Mutations in a nanobody designed against a Cellvibrionaceae acylphosphatase

The target was an acylphosphatase from Cellvibrionaceae, possibly just one domain of it.

Target sequence: MEIKKGWVSGRVQGVGFRYFTQQTAESLGLEGYAKNLSDGRVEVLLSGPSSRITEAQQALTLGPELARVSSVEWMDVDAESAMAGFRIL

Starting nanobody, numbered sequentially along the chain: EVQLVESGGGTVQPGGSLRLSCEVSGTISGIRGMGWDRQAPGKQRELVATINYGGAKFYADSVKGRFAISRDKDKNTVYLEMNNLKPEDTAVYYCDVYERRPGFYRRALSWGQGTQVTVSS

Structure prediction before any mutation:
Amino acid sequence: MEIKKGWVSGRVQGVGFRYFTQQTAESLGLEGYAKNLSDGRVEVLLSGPSSRITEAQQALTLGPELARVSSVEWMDVDAESAMAGFRIL
Amino acid sequence: EVQLVESGGGTVQPGGSLRLSCEVSGTISGIRGMGWDRQAPGKQRELVATINYGGAKFYADSVKGRFAISRDKDKNTVYLEMNNLKPEDTAVYYCDVYERRPGFYRRALSWGQGTQVTVSS
């Protein structure tokens, strides 16, 4: 079980990206959140099995149809930051 | 239909380098990205690297910092530069094409034959 936080850059707000992330996470049994940042990025927290997180990370790199993902940065975070469910913020 | 041909595999010593290539032909509709998986004997197939058509890249933690994915959009070719190879990188490497689907992407139905990479100590 791992927790990873990511920052998604590109044309990723207003294009269904947070909803796409929620659907991806829920289908993989992951918890966390997707949050629009004021600088135009989307911040993502993923919590769950490492293999499922890897699948989600790939999916976010591809993005939904209207998004243009230019980069994604990831870091490991401590378990004490875990959240219940998956939230859009 | 999409056809994939992998090449560039071989046998190297630990610390060595290889460059894999994948040529993609056929009808490429709805494709948002390309990438590489691998399968070692007795193990499940695992994701290695992905590049979307916008240039964003993803690497599995086990290869991050050692492998580099790239593509040549003019030639419909994706590459995997593999550096500082380790015995645990020994596997058959497969090129993948990812289609757009509501909710998330999945691999296309057609896979390549794979190319063997062997890192012997």
């Amino acid at each position: 079980m791992e927790i990873k936080k990511g920052w998604v850059s590109g044309r990723v707000q207003g294009v269904g990206f947070r909803y796409f992330t929620q659907q991806t996470a829920e289908s993989l049994g992951l918890e966390g959140y997707a949050k629009n940042l004021s600088d135009g990025r989307v911040e993502v927290l993923l919590s769950g099995p490492s293999s499922r997180i890897t699948e989600a990370q790939q999916a976010l790199t591809l993005g939904p149809e209207l998004a243009r993902v230019s980069s994604v940065e990831w870091m490991d975070v401590d378990a004490e930051s875990a959240m219940a469910g998956f939230r859009i913020l | 239909e999409v056809q994939l041909v992998e090449s560039g595999g071989g046998t190297v010593q630990p610390g060595g380098s290889l460059r894999l290539s994948c040529e993609v032909s056929g009808t490429i509709s709805g494709i948002r990205g390309m990438g590489w998986d691998r399968q070692a004997p007795g193990k499940q197939r695992e994701l290695v690297a992905t590049i979307n058509y916008g240039g964003a890249k993803f690497y599995a933690d086990s290869v991050k910092g050692r492998f580099a994915i790239s593509r040549d959009k003019d030639k419909n070719t994706v590459y995997l530069e593999m550096n500082n190879l380790k015995p645990e990188d020994t596997a058959v490497y497969y090129c993948d094409v990812y289609e757009r689907r509501p909710g998330f992407y999945r691999r296309a139905l057609s896979w390549g034959q794979g190319t063997q990479v062997t890192v012997s100590s």

All structures and binding effects here were predicted rather than measured, and they may be mistaken.

The first variant was Phe58Tyr, in the binder's CDR2. Phe58 lay against a helix of the target, touching Thr54, Gln57, Gln58 and Thr61. With this mutation, the predicted association with the target deteriorated sharply, and the starting design stayed the incumbent. No reliable bound pose emerged. Tyrosine adds only a hydroxyl, so the ring probably sat too snugly to take an extra polar group at its tip.

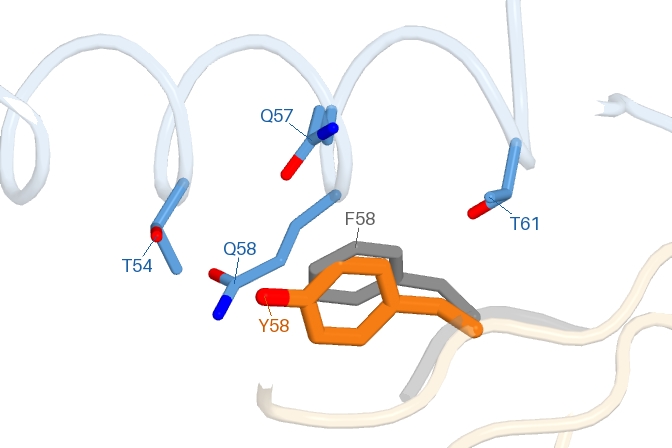
Phe58Tyr beside target Thr54, Gln57, Gln58 and Thr61, with the old side chain in gray, the new one in orange and the target's residues in blue. The close-ups each come from a single predicted structure, whose polar contacts are dashed; only those that persist from model to model count as bonds in the text.

Pro102Gly and Tyr105Trp came together in CDR3. Pro102 had no lasting contact, while Tyr105 rested on target Phe20, Leu62 and Gly63 and hydrogen-bonded to the Gly63 backbone. The pair was predicted to help binding and was carried forward. Trp105 settled on target Ala59 and Leu62, Gly102 grazed target Glu65, and binder Phe104 took over the contact with Phe20. A larger ring and a more flexible loop may have covered this hydrophobic patch better, but neither mutation was tested alone.

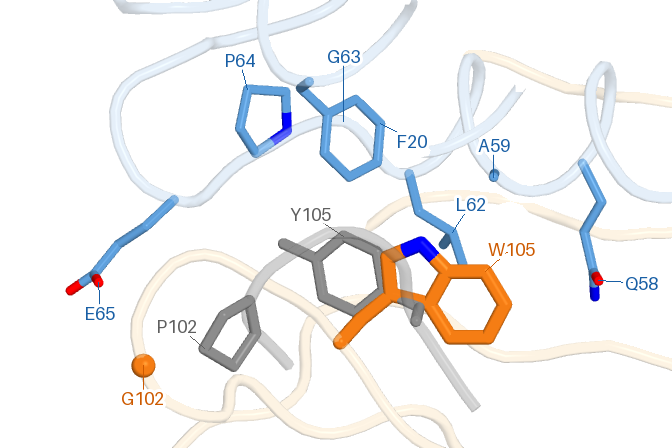
Tyr105Trp and Pro102Gly with target Phe20, Ala59, Leu62, Gly63 and Glu65.

Thr50His and Asn52Ser changed CDR2. Thr50 hydrogen-bonded to target Gln58 and touched it and Leu62, and Asn52 bonded to the backbone of target Thr61 and Val69. The computed call was much worse, so both were dropped. His50 bonded to the Gln58 backbone instead, and Ser52 kept the bond to Val69 but not to Thr61. Binder Tyr98 lost its bond to Gln58, and binder Asp61 its salt bridge to target Lys4. New contacts formed at target Arg68 and Val69, but apparently did not make up for the disturbed polar network.

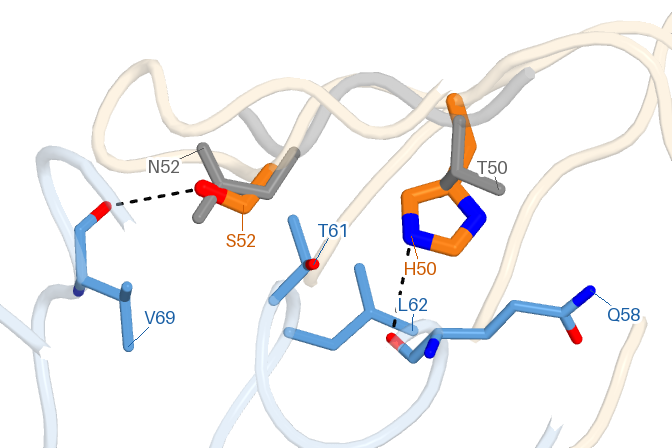
Thr50His and Asn52Ser with target Gln58, Thr61, Leu62 and Val69.

Gly33Asn put a side chain on a CDR1 residue that only brushed target Leu62. This variant was expected to bind far more weakly than the incumbent and was not kept. The model could not place it on the target with confidence. Probably there was little room beside Leu62, and a polar amide is a poor partner for a leucine.

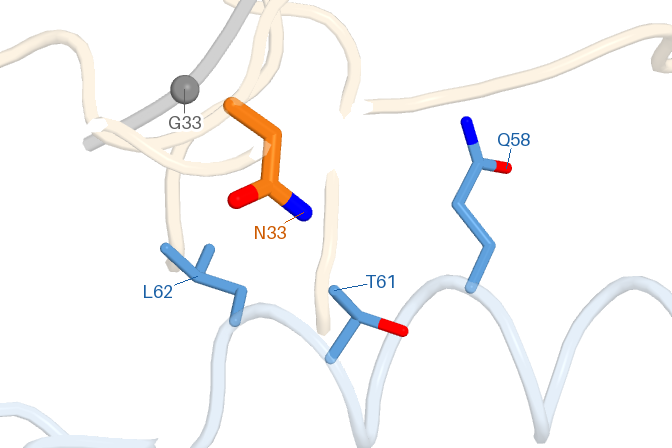
Gly33Asn with target Gln58, Thr61 and Leu62.

Tyr98Arg replaced a CDR3 residue that hydrogen-bonded to target Gln58 and leaned on Leu62. In terms of predicted binding, it was a large step backward, and the incumbent stood. Arg98 touched both residues but made no such bond, and binder Thr50 lost its own hold on Gln58 and Leu62. A flexible, charged side chain seemed unable to do the ring's job and may have unsettled its neighbor too.

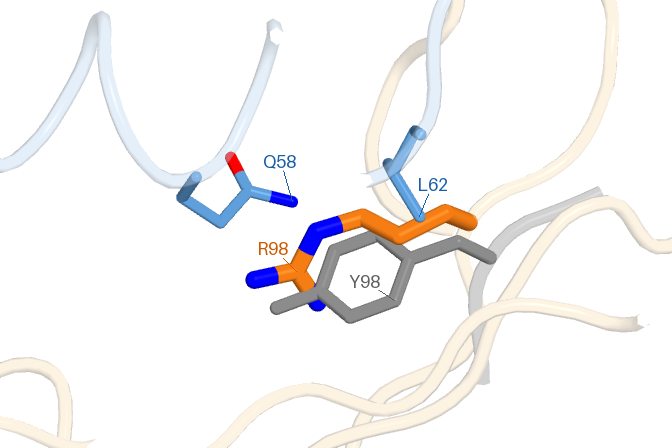
Tyr98Arg with target Gln58 and Leu62.

Gly103Ser altered a CDR3 residue whose backbone hydrogen-bonded to that of target Glu65. The modelled interface bound about as before, so Gly103 stayed. Ser103 gave up that bond and only skimmed target Phe20 and Pro64, while binder Trp105 gained contact with Phe20. Either the changes offset each other or the bond mattered little.

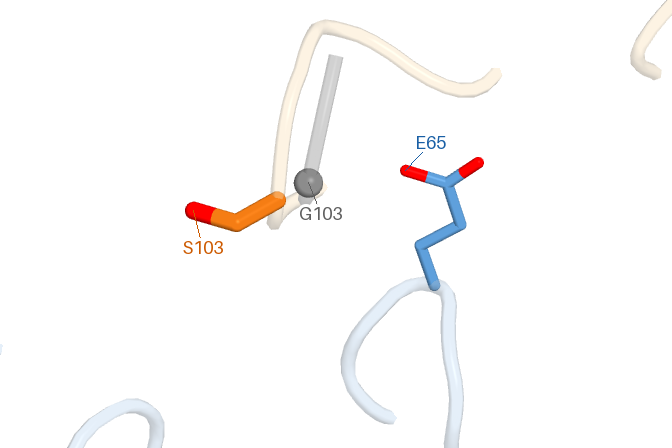
Gly103Ser with target Glu65.

Gly54Tyr added a ring at a CDR2 position with no consistent target contact. The predicted association improved, and this variant became the incumbent. Tyr54 lay against Arg68, in a loop of the target. Aromatic rings suit both the aliphatic stem and the flat, charged head of arginine, so the gain plausibly came from covering more surface at the edge of the site.

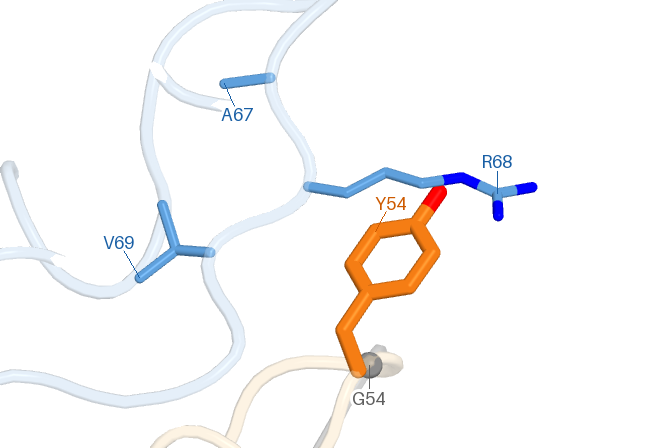
Gly54Tyr with target Ala67, Arg68 and Val69.

Tyr54Leu and Phe58Arg replaced the binder's ring on target Arg68 and its ring on the helix from target Thr54 to Thr61. Together they were predicted to hinder binding severely, and neither was kept. There was no dependable pose to inspect. Given the earlier result at binder position 58, a charge in place of that ring was the likelier cause, though this variant could not separate the two.

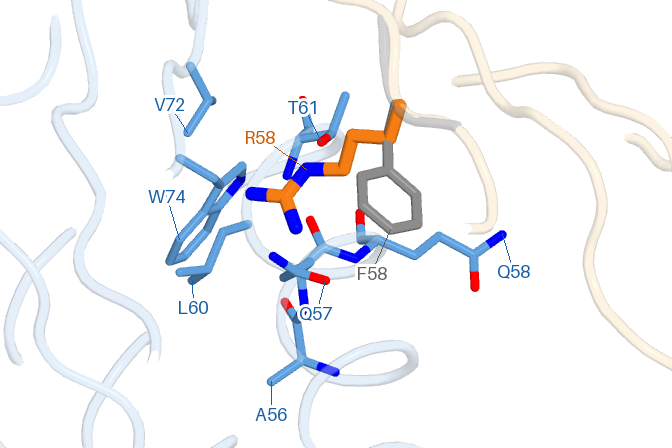
Phe58Arg laid onto the earlier design's pose, with target residues including Gln57, Gln58, Thr61 and Trp74.

Ala108Val changed a CDR3 residue that made no regular contact with the target. The computed call was no real difference, and the incumbent was unchanged. Val108 did not engage the target either, which probably explained the lack of effect.

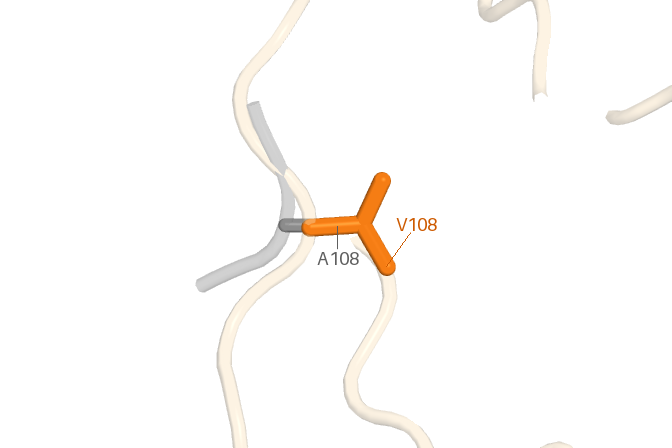
Ala108Val, with no target residue close enough to be drawn.

Tyr98Ala removed the binder ring that touched target Gln58 and Leu62 and hydrogen-bonded to Gln58. It was expected to bind more weakly than the incumbent and was discarded. Ala98 reached only Leu62. Binder Arg107 moved onto Gln58, and binder Trp105 slipped off target Gly63, which it touched in the incumbent. As with arginine here, the bond to Gln58 was gone, although the milder penalty suggested that a gap was easier to accommodate than a long, charged side chain.

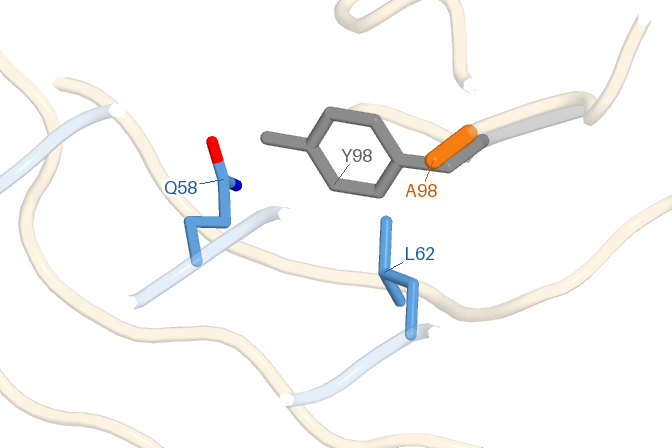
Tyr98Ala with target Gln58 and Leu62.

Gly33Ala and Tyr54Leu changed the binder's light touch on target Leu62 and its contact with target Arg68. In predicted binding, the pair was neither a gain nor a loss, and it was not adopted. Ala33 and binder Arg32 now pressed on Leu62, and Leu54 still covered Arg68, but binder Thr50 left Leu62 and binder Phe58 left target Thr61. A methyl group apparently fitted at position 33, with some shuffling. Leucine also looked tolerable at 54, strengthening the case against Phe58Arg in the earlier pair.

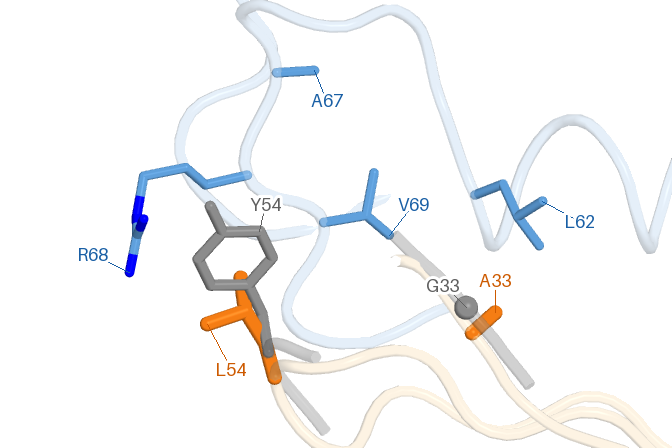
Gly33Ala and Tyr54Leu with target Leu62, Ala67, Arg68 and Val69.

Tyr53Asn in CDR2 was combined with Ala108Val in CDR3, and neither original residue had a persistent target contact. The modelled interface bound better, and both mutations went into the incumbent. Neither new residue engaged the target, so the contacts did not explain the gain. Since Ala108Val alone had been neutral in the same background, the result pointed to Tyr53Asn or to the combination, perhaps through an effect on loop shape.

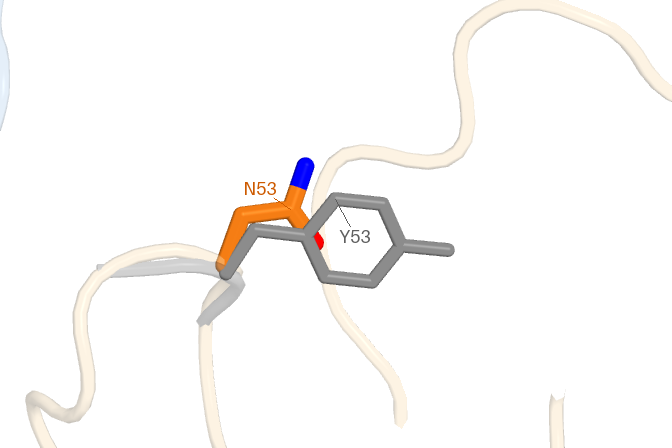
Tyr53Asn, with no target residue near enough to be drawn.

Gly55Leu and Tyr98Gln altered a CDR2 residue that just reached target Ser70 and, again, the CDR3 tyrosine on target Gln58 and Leu62. The predicted association deteriorated, and both were dropped. Leu55 still only grazed Ser70, while Gln98 kept Leu62 but lost Gln58. Binder Trp105 let go of target Gly63, although binder Arg32 picked up a bond to that residue's backbone. The resemblance to Tyr98Ala suggested that losing the tyrosine was the main cost.

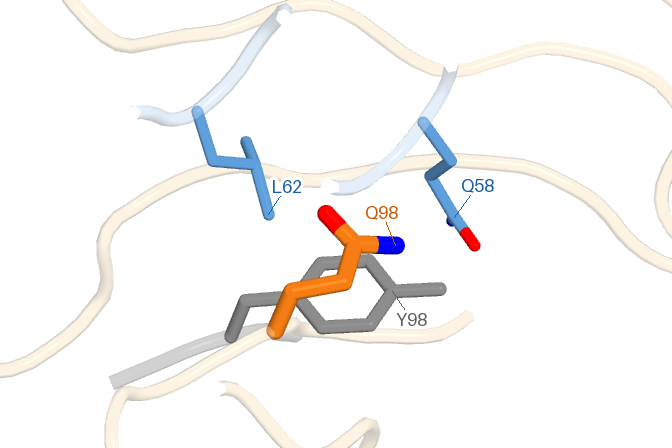
Tyr98Gln with target Gln58 and Leu62.

Phe58Gly and Tyr98His changed two binder rings that met target Gln58, the first also touching Thr54, Gln57 and Thr61, and the second Leu62. They were predicted to hinder binding greatly, and the incumbent stood. No convincing complex was obtained. Both positions had already been sensitive to single mutations, so either could have been responsible.

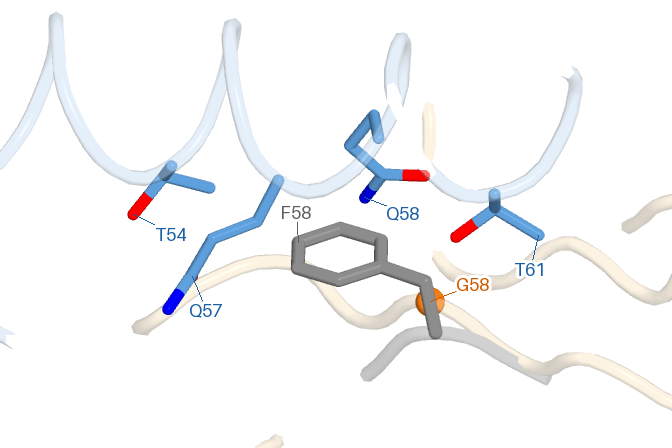
Phe58Gly with target Thr54, Gln57, Gln58 and Thr61.

Arg32Phe in CDR1 came with Lys57Thr in CDR2. Arg32 touched target Glu65 and hydrogen-bonded to the backbone of Leu62, Pro64, Glu65 and Ala67, whereas Lys57 only skimmed target Thr61. The computed call was worse, and neither was retained. Phe32 lay along target Leu62 through Glu65 without those bonds, and Thr57 stayed marginal. Binder Tyr98 and Trp105 also lost some packing. Arginine can donate hydrogen bonds to several backbone carbonyls at once and phenylalanine cannot, so position 32 was the more probable cause.

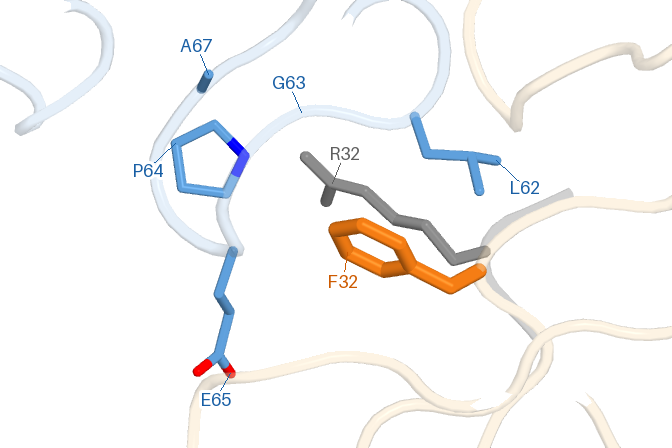
Arg32Phe with target Leu62, Gly63, Pro64, Glu65 and Ala67.

Gly33Phe and Tyr54Phe changed the binder glycine next to target Leu62 and the tyrosine on target Arg68. This variant was expected to bind far more weakly than the incumbent and was set aside. Its position on the target could not be modelled reliably. Leucine had seemed acceptable at binder position 54, so crowding at 33 was the simpler explanation, consistent with alanine fitting there and asparagine apparently not.

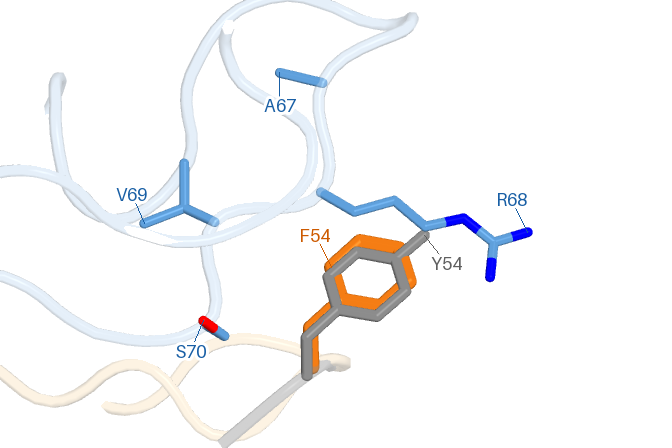
Tyr54Phe with target Ala67, Arg68, Val69 and Ser70.

Gly55Tyr enlarged the CDR2 residue that brushed target Ser70. For predicted binding it was neither an advance nor a setback, and Gly55 stayed. Tyr55 made the same faint contact, so the ring probably faced solvent. That tolerance of bulk also supported blaming position 98 in the Gly55Leu and Tyr98Gln pair.

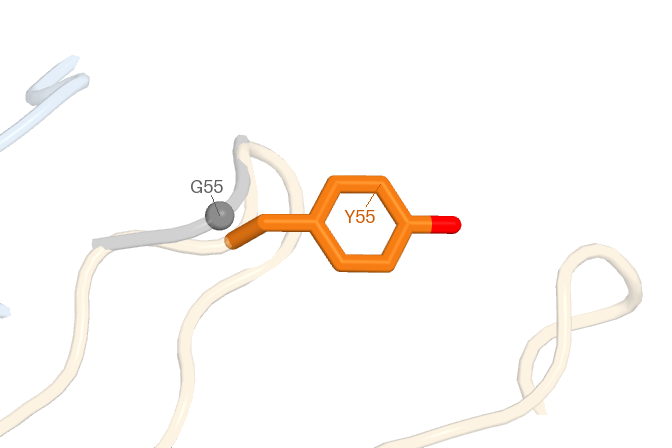
Gly55Tyr, with no target residue close enough to be drawn.

The best design overall carried Tyr53Asn, Gly54Tyr, Pro102Gly, Tyr105Trp and Ala108Val. It was predicted to bind far better than the starting nanobody, with a confidently modelled interface.

Final sequence: EVQLVESGGGTVQPGGSLRLSCEVSGTISGIRGMGWDRQAPGKQRELVATINNYGAKFYADSVKGRFAISRDKDKNTVYLEMNNLKPEDTAVYYCDVYERRGGFWRRVLSWGQGTQVTVSS

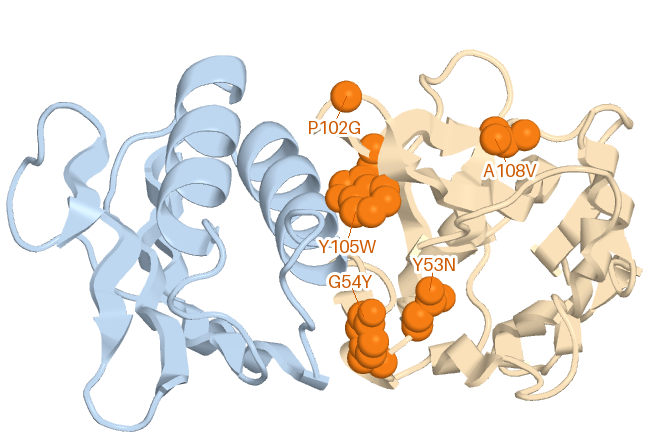
The whole final complex, with the target in pale blue, the binder in pale orange and the side chains that differ from the start as orange spheres.

On the target's helix around Gln58 and Leu62, the predictions favored keeping the original fit. That meant binder Phe58 against the helix face, Tyr98 and the small Thr50 hydrogen-bonding to Gln58, and Asn52 bonding to the backbone of target Thr61 and Val69, although positions 50 and 52 were only changed together. Binder position 33, beside Leu62, appeared to have room for just glycine or alanine.

For the target's loop, they favored a hydrogen-bond donor, arginine, at binder position 32. Binder Arg100 also formed a salt bridge with target Glu65, but was never varied. The gains that contacts could account for came at the edges, with tyrosine at binder position 54 covering target Arg68, where leucine might also serve, and with Trp105, introduced alongside Gly102, ending up over target Phe20, Leu62 and Gly63. Asn53 and Val108 were favored together for no visible reason, while single changes at binder positions 55, 103 and 108 made little difference.

The predictions argued against adding even a hydroxyl to binder Phe58, replacing Tyr98, putting anything larger than alanine at 33, or trading the hydrogen bonds of Arg32 for hydrophobic contact.